Tuning an antibody against a DUF4864 protein

A glutamate near the start of a helix sits at the heart of this site, with an aspartate one turn along and arginines scattered around them. The target is a DUF4864 domain-containing protein from Opitutae, and the binder is an antibody Fv. All structures and binding outcomes here come from computation, not measurement.

Target sequence: MRGWVVAFLGIWLATATAGAPERAESWRLSPAETRDAVRATVAAQLQALRAGKFDAAYALAASGIRRQFTAPGFAAMLRRGYPALLEHRRFEAGLVRGDRERHAQVTFTVYDAADTAKDYRYTLVNEDGRWLIEGVVAGRAEPSRGI

Starting antibody: VH: QVQLQQSDAELVKPGASVKISCKASGYNFNIYGIHWVKQKPEQGLEWIGYILQYYGIIKYNEKFKGKATLTADKSSSTAYMQLNSLTSEDSAVYFCKMGEGKYWGQGTTLTVSS VL: DIVMTQSQKFMSTSLGNRVSVTCKASQNVGEYVAWFQQKPGQSPKTLIYSSDRRFSGVPDRFTGSGSGTDFTLTINNVQSEDLAEYFCQQTEESPFTFGGGTKLEIK

A model of the two together, with the target as the first chain:
């Protein structure tokens, strides 16, 4: 039984930077160009993880993750907490939502050899023009369907 | 200052191909994609496609698949659009445009004359 | 393809007036409409993105509004240099289609 929850991989206390009034707006569907870039980043990491290329997967993590983990530590954390991301046969991207600035979220569904689905919610940040992964948490089935 | 500098006007015969360049300067070329737009006075503006060079993503308007090919050279900060099998309907001004930015190239006039 | 309709092809006004250029999408595009200005003989210039966000360097007399299907570019205190054609474009779904344009004349 995996006792420790790495669902807080990007335990980013979102309150670390006093909430600006502009950040009070709800997340919105991201523009098409941003959706493509965000999806490409997550897809590239999932492909690297499936191939056992952990250095490539680590390179797609945001600076906050890289400050928290070494590359071997990152790999170990994923093996222990997120085996479905390493063992998937295919995946599907959901809608990309963002704050119209530097942050985005997307749910990916990964499928194993038996076609069993698991949802993961990714949070990304744009660092110098690059969308990088700052966190992932296991998702639950949503009653209203993520699209 | 940000600039998108396009190649010079072209006068070509039907059936030929042309490659229009768009050289970016004054910003990191990898941050924004490059869009291509066709303008004819009577038909307005048409979106041709874009390339997100950093991510290796290329998307086309279905109307221009087979007509246009988008590429980029990251080392020279230059995007390219090749137009194939030219006809008089391809005569237009072609613009490159910074993706989610405000800057446009100056335009490249293509004249296809029999 | 999403059709973007600018129903007024020509508009005429006087200096200092307020004008509104409208754009209607054939389906919901959320907030993903951009507005462009094209002066005679020049390339377009992007004014507004995401319906209401102005790029730096664009005068604040240009404002965008709307969501869903109905969008407006408002020009307050029209100046002589505002003589141009104005286009909307949806950026929600490929192909990213443009409106037909609205030419603004200044008397």

Antibody residues carry H: for the heavy chain or L: for the light chain, and target residues, like that glutamate, E33, have no prefix. Numbering is sequential along each chain. Every step starts from the incumbent, the best design so far, and its changes are kept only if they improve on it.

Step 1. Is the binder improved by H:Y55F + L:D52N + L:T91S? H:Y55, in CDR-H2, rests against A37 and A40 and hydrogen-bonds to the W131 backbone. L:T91 grazes A32, and L:D52 has no steady partner.

Prediction: It appears not; binding worsens sharply, and no reliable pose emerges. Phenylalanine lacks the hydroxyl for the W131 bond, a plausible cost, though the other changes may share the blame.

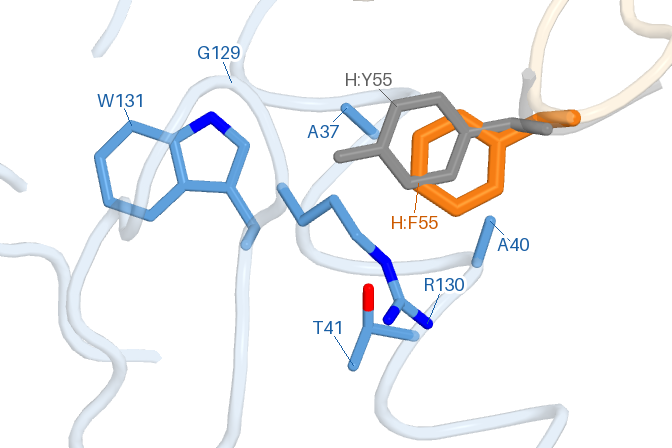
H:Y55F near A37, A40 and W131, with the old side chain gray, the new one orange and target residues blue. Dashes in these pictures mark polar contacts in a single prediction; the description keeps to bonds found in a majority of the models.

Step 2. How does H:K59E affect predicted affinity? This CDR-H2 lysine forms a salt bridge with D36.

Prediction: Affinity falls steeply, and the antibody's placement becomes uncertain. Reversing the charge probably turns attraction to the acidic helix into repulsion.

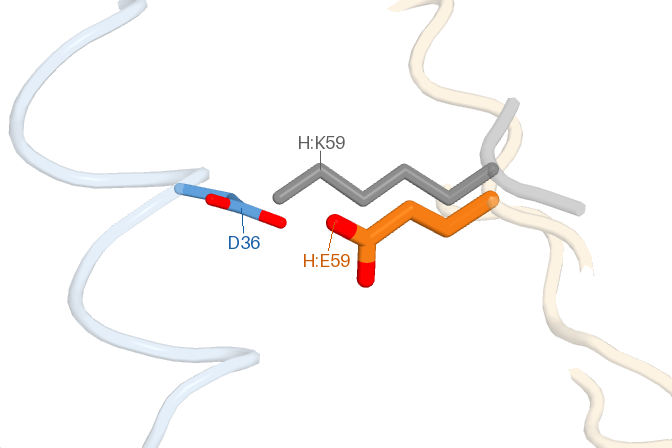
H:K59E beside target D36.

Step 3. Does H:H35Y + H:Y54N + L:F96A strengthen or weaken the modelled complex? H:H35 hydrogen-bonds to E33, H:Y54 lies against R130 and hydrogen-bonds to it, and L:F96 covers A32.

Prediction: It weakens the complex, leaving no dependable pose. Tyrosine may crowd E33 while the smaller replacements give up aromatic surface, but these effects cannot be separated.

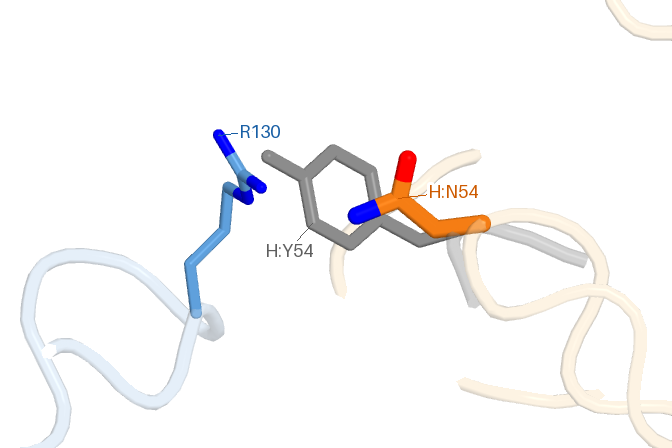
H:Y54N beside target R130.

Step 4. Does H:N30T bring stronger predicted binding than the incumbent's? This CDR-H1 asparagine only brushes G129.

Prediction: No; binding roughly matches. Threonine brushes R130 instead, and H:Y54 loses its hydrogen bond to that arginine, which suggests the bond contributes little.

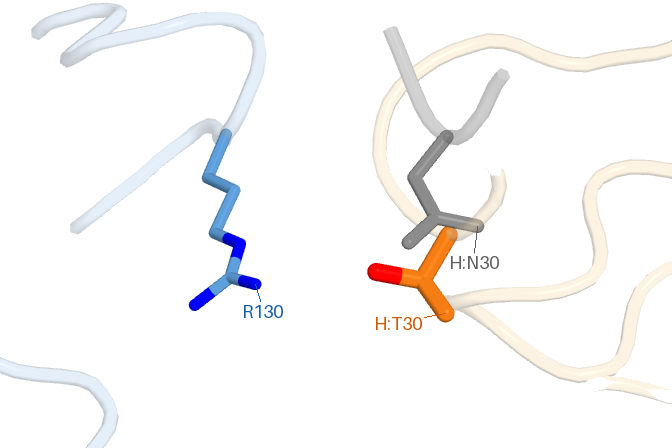
H:N30T beside target R130.

Step 5. What is the verdict on H:Y55K? It replaces the tyrosine that spans A37, A40 and the W131 backbone.

Prediction: Strongly detrimental, with no trustworthy pose. A flexible, charged lysine is probably a poor substitute for a flat ring over small, nonpolar alanines.

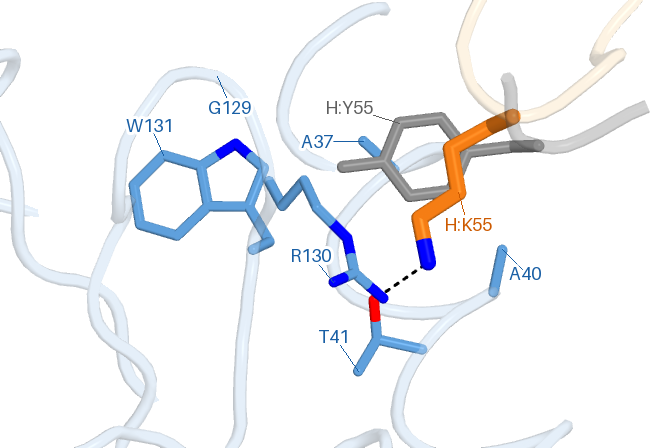
H:Y55K near target A37, A40 and W131.

Step 6. With H:Y54K + H:G99D + L:F96W, would the modelled complex be more or less stable? H:Y54 contacts R130, H:G99 in CDR-H3 just reaches E33, and L:F96 meets A32.

Prediction: Much less stable, and its geometry is unresolved. Like charges may be responsible, with lysine near R130 and aspartate near E33, and tryptophan may be too bulky.

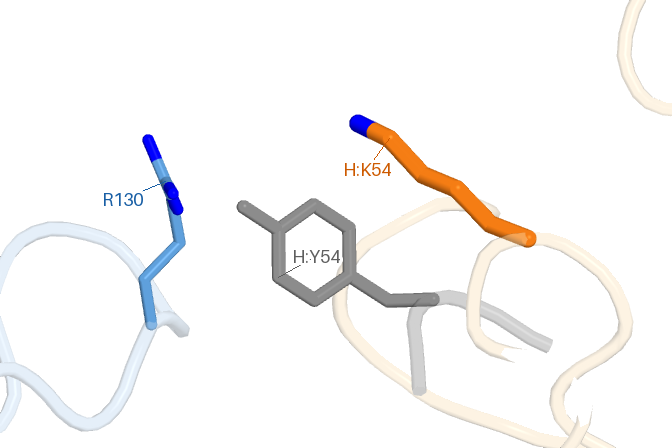
H:Y54K laid onto the earlier pose, beside target R130.

Step 7. Is the binder improved by H:G99S + L:G30Y? H:G99 skims E33, while L:G30 in CDR-L1 makes no lasting contact.

Prediction: It appears so. The serine hydrogen-bonds to E33, and the tyrosine settles against L29. A neutral donor suits a carboxylate and a ring suits a leucine, so either may supply the gain. Both join the incumbent.

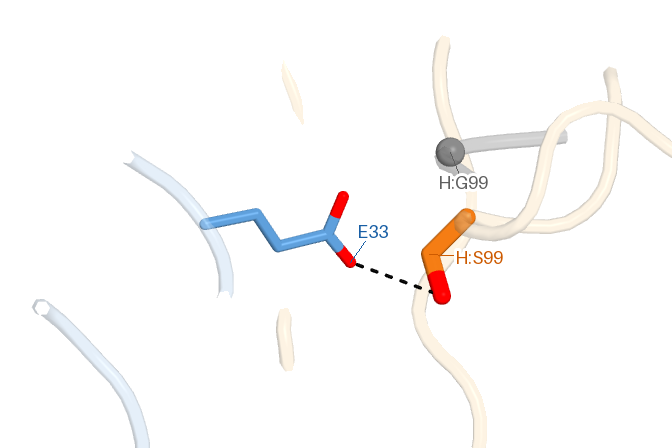
H:G99S beside target E33.

Step 8. What does L:Y30N + L:S50F do to computed affinity? L:Y30 leans on L29, and L:S50 in CDR-L2 lightly touches R100.

Prediction: Affinity drops greatly, and no clear pose is found. Asparagine likely gives up the leucine contact, and phenylalanine may not fit beside R100.

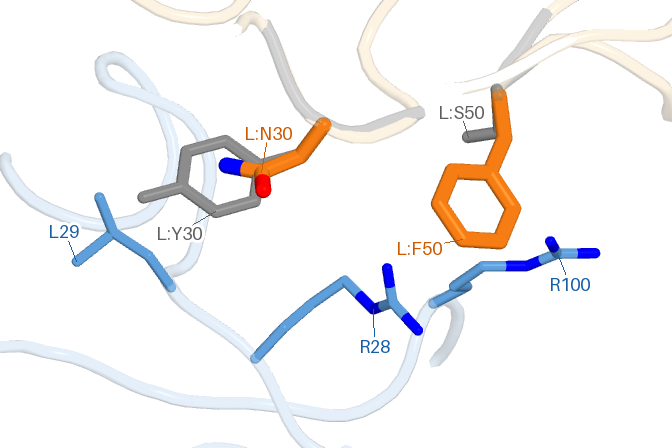
L:Y30N + L:S50F laid onto the earlier pose, near target R28, L29 and R100.

Step 9. Does H:Y50D + H:Y55R + L:Y30K strengthen or weaken the predicted complex? H:Y50 lies against E33 and hydrogen-bonds to D36, H:Y55 contacts A37, A40 and W131, and L:Y30 covers L29.

Prediction: It weakens the complex severely, and the pose is uncertain. Each change trades a ring for a charge, and aspartate looks especially ill-suited to the acidic E33 and D36.

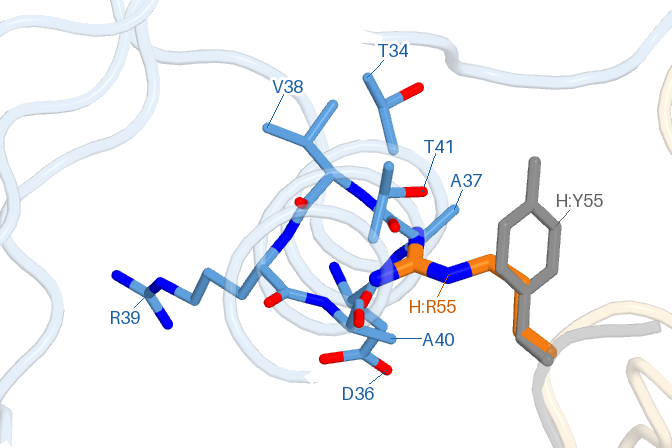
H:Y55R laid onto the earlier pose, near target D36, A37 and A40.

Step 10. Is H:Y55L + L:D52G + L:S94Y expected to bind more strongly than the incumbent? Of the old residues, only H:Y55 steadily touches the target, at A37, A40 and W131.

Prediction: No, binding weakens greatly, with no convincing placement. Leucine is nonpolar but cannot hydrogen-bond to W131 through its side chain. The light-chain changes could also matter.

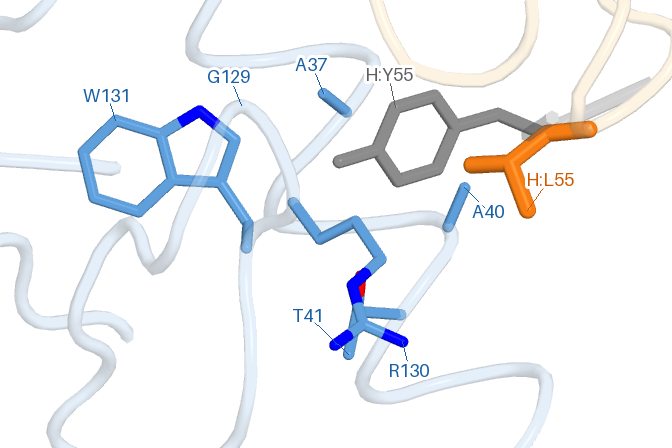
H:Y55L laid onto the earlier pose, near target A37, A40 and W131.

Step 11. What is the verdict on L:D52S? This CDR-L2 aspartate has no steady target contact in the incumbent.

Prediction: Strongly detrimental. Serine finds no partner either, and H:E100 gains a hydrogen bond to T34, so the contacts do not explain the loss. Perhaps the negative charge helps near R100. The result also cautions against blaming H:Y55 alone in steps 1 and 10, which removed this aspartate too.

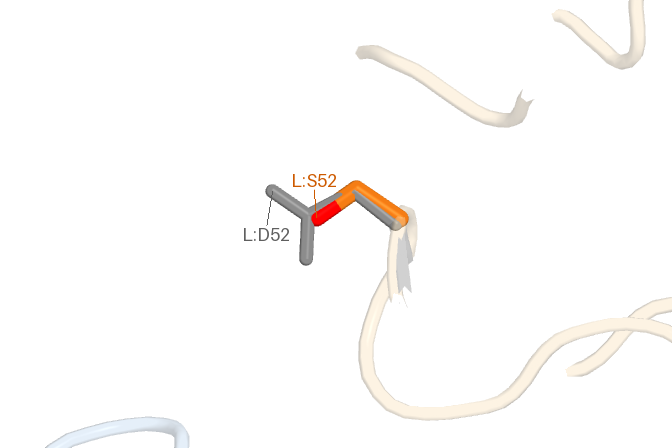
L:D52S with the old binder laid onto the new pose and no target residue close enough to draw.

Step 12. Would H:Y32W + H:Y55G + L:T91I make the modelled complex more or less stable? H:Y32 has no regular partner, H:Y55 bridges the helix alanines and W131, and L:T91 grazes A32.

Prediction: Far less stable. Tryptophan lies against G129 and R130 and bonds to the G129 backbone, isoleucine brushes P31 and A32, and H:L52 reaches A37. Glycine, however, retains only a faint touch on A40. The new contacts may be too little to replace the H:Y55 ring.

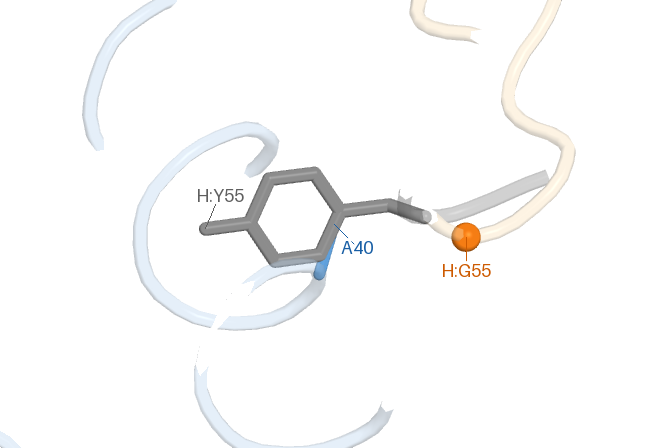
H:Y55G near target A40, with the old binder laid onto the new pose.

Step 13. Is the binder improved by H:N30T + H:I31S + H:Y32M? In this stretch of CDR-H1, only H:I31 holds a steady contact, against G129.

Prediction: It appears so, and all three changes are kept. Threonine hydrogen-bonds to R130 and serine to the D128 backbone, while methionine has no steady partner. The L:S50 backbone also gains a bond to R100. Small hydroxyl side chains seem to suit this polar turn, though H:N30T alone was neutral earlier and no single change can take the credit.

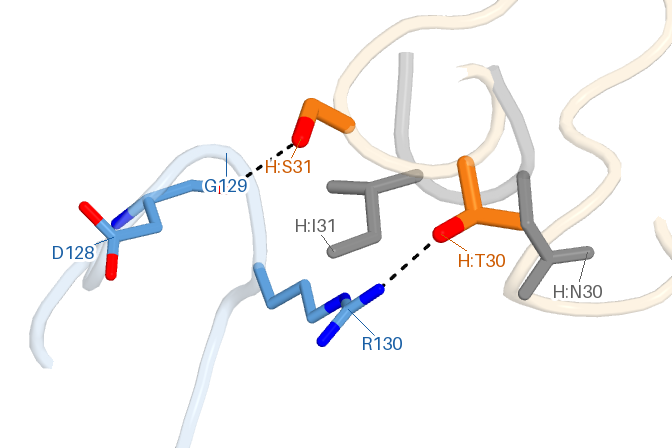
H:N30T + H:I31S near target D128, G129 and R130.

Step 14. How does L:E31Y + L:Y32D affect predicted affinity? L:E31 forms salt bridges with R28 and R100. L:Y32 lies along L29, S30 and P31 and bonds to the L29 backbone.

Prediction: Affinity decreases. The new tyrosine rests on R28 and the aspartate on P31. Contacts shift elsewhere too, including loss of the bond from H:T30 to R130. Giving up the salt bridges and the broad aromatic contact probably outweighs any gains.

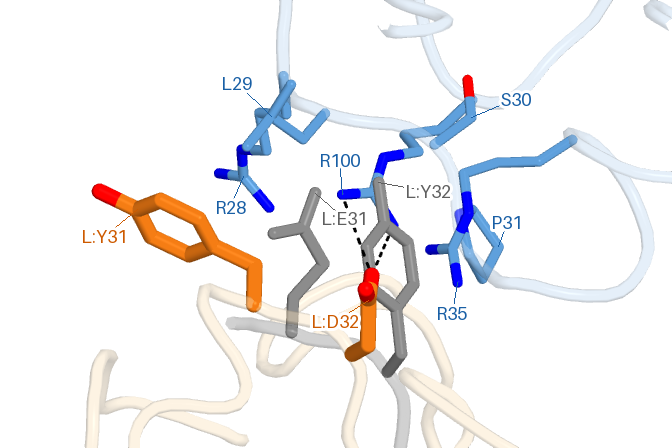
L:E31Y + L:Y32D near target R28, L29, P31 and R100.

Step 15. Does L:E92A strengthen or weaken the computed complex? This CDR-L3 glutamate forms a salt bridge with R35, and its backbone hydrogen-bonds to A32 and R35.

Prediction: It strengthens the complex and joins the incumbent. Alanine keeps the backbone bonds, and neighboring L:E93 takes over the salt bridge. L:T91 gains a backbone bond to A32, and L:S50 a side-chain bond to R100. With another glutamate available, trimming this one may let the loop seat better.

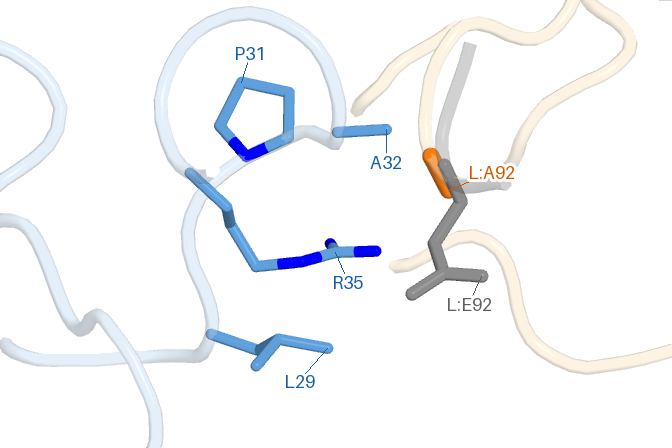
L:E92A near target L29, P31, A32 and R35.

Step 16. Does H:Y54D + H:S99K + L:S50Q bring stronger predicted binding than the incumbent's? H:Y54 leans on R130, H:S99 bonds to E33, and L:S50 bonds to R100.

Prediction: No, binding weakens. Glutamine preserves the R100 bonds, but neither aspartate nor lysine engages the target, and the bonds from H:T30 to R130 and L:A92 to A32 disappear. Complementary charge apparently cannot replace a good fit.

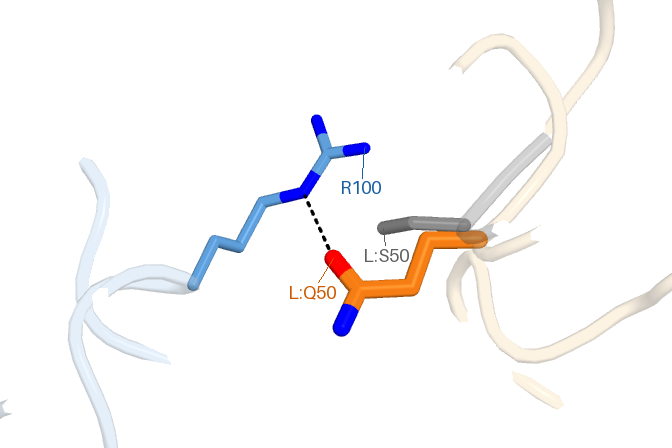
L:S50Q beside target R100.

Step 17. What is the verdict on H:S31A + H:I57V + L:Y30E? H:S31 bonds to the D128 backbone, H:I57 touches D36 and A40, and L:Y30 covers L29.

Prediction: Neutral, so the incumbent stays. Alanine grazes D128 and G129, valine keeps only D36, glutamate just reaches R28, and L:S50 loses its side-chain bond to R100. The contacts do not explain why this thinner interface fares about as well.

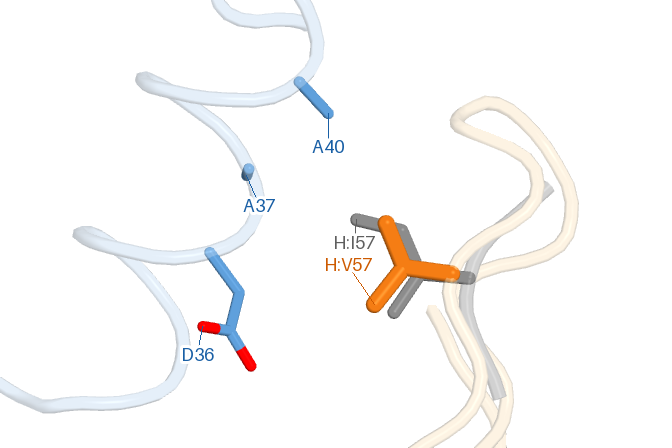
H:I57V near target D36, A37 and A40.

The best design comes from step 15 and carries H:N30T + H:I31S + H:Y32M + H:G99S + L:G30Y + L:E92A. It is predicted to bind far better than the start, with a confidently modelled interface.

Final antibody: VH: QVQLQQSDAELVKPGASVKISCKASGYNFTSMGIHWVKQKPEQGLEWIGYILQYYGIIKYNEKFKGKATLTADKSSSTAYMQLNSLTSEDSAVYFCKMSEGKYWGQGTTLTVSS VL: DIVMTQSQKFMSTSLGNRVSVTCKASQNVYEYVAWFQQKPGQSPKTLIYSSDRRFSGVPDRFTGSGSGTDFTLTINNVQSEDLAEYFCQQTAESPFTFGGGTKLEIK

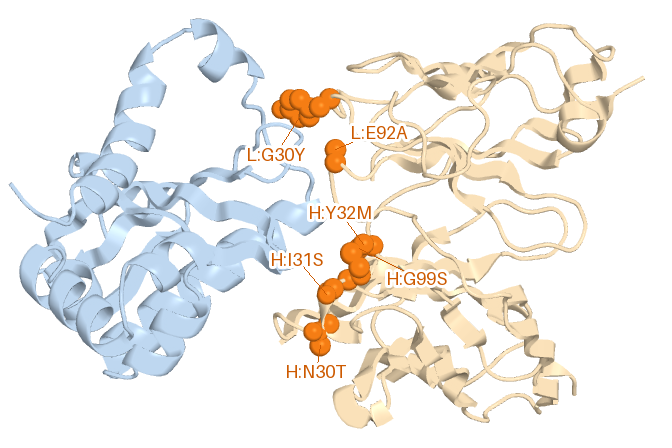
The final complex, with the target pale blue, the binder pale orange and side chains that differ from the start as orange spheres.

Along the target's helix, the predictions favor hydrogen-bond donors for E33 and D36, supplied by H:H35, H:S99 and H:Y50, with a positive charge at H:K59. They favor tyrosine at H:55, covering A37 and A40 and reaching the W131 backbone. Every design lacking it fares far worse, although only lysine is tested alone.

Around the helix, the predictions favor L:Y32 along L29 to P31 and acidic partners for the arginines: L:E31 for R28 and R100, L:E93 for R35, and L:D52, which pairs with R100 in the final model. Alanine suffices at L:92, where the backbone does the bonding. Small hydroxyl residues at H:30 and H:31 and a ring at L:30 belong to improved designs, though the latter two can be replaced in one combination without evident cost.

The predictions argue against acids facing E33 or D36, against stripping the central aromatic rings, and against assuming that a residue with no visible contact is free to change.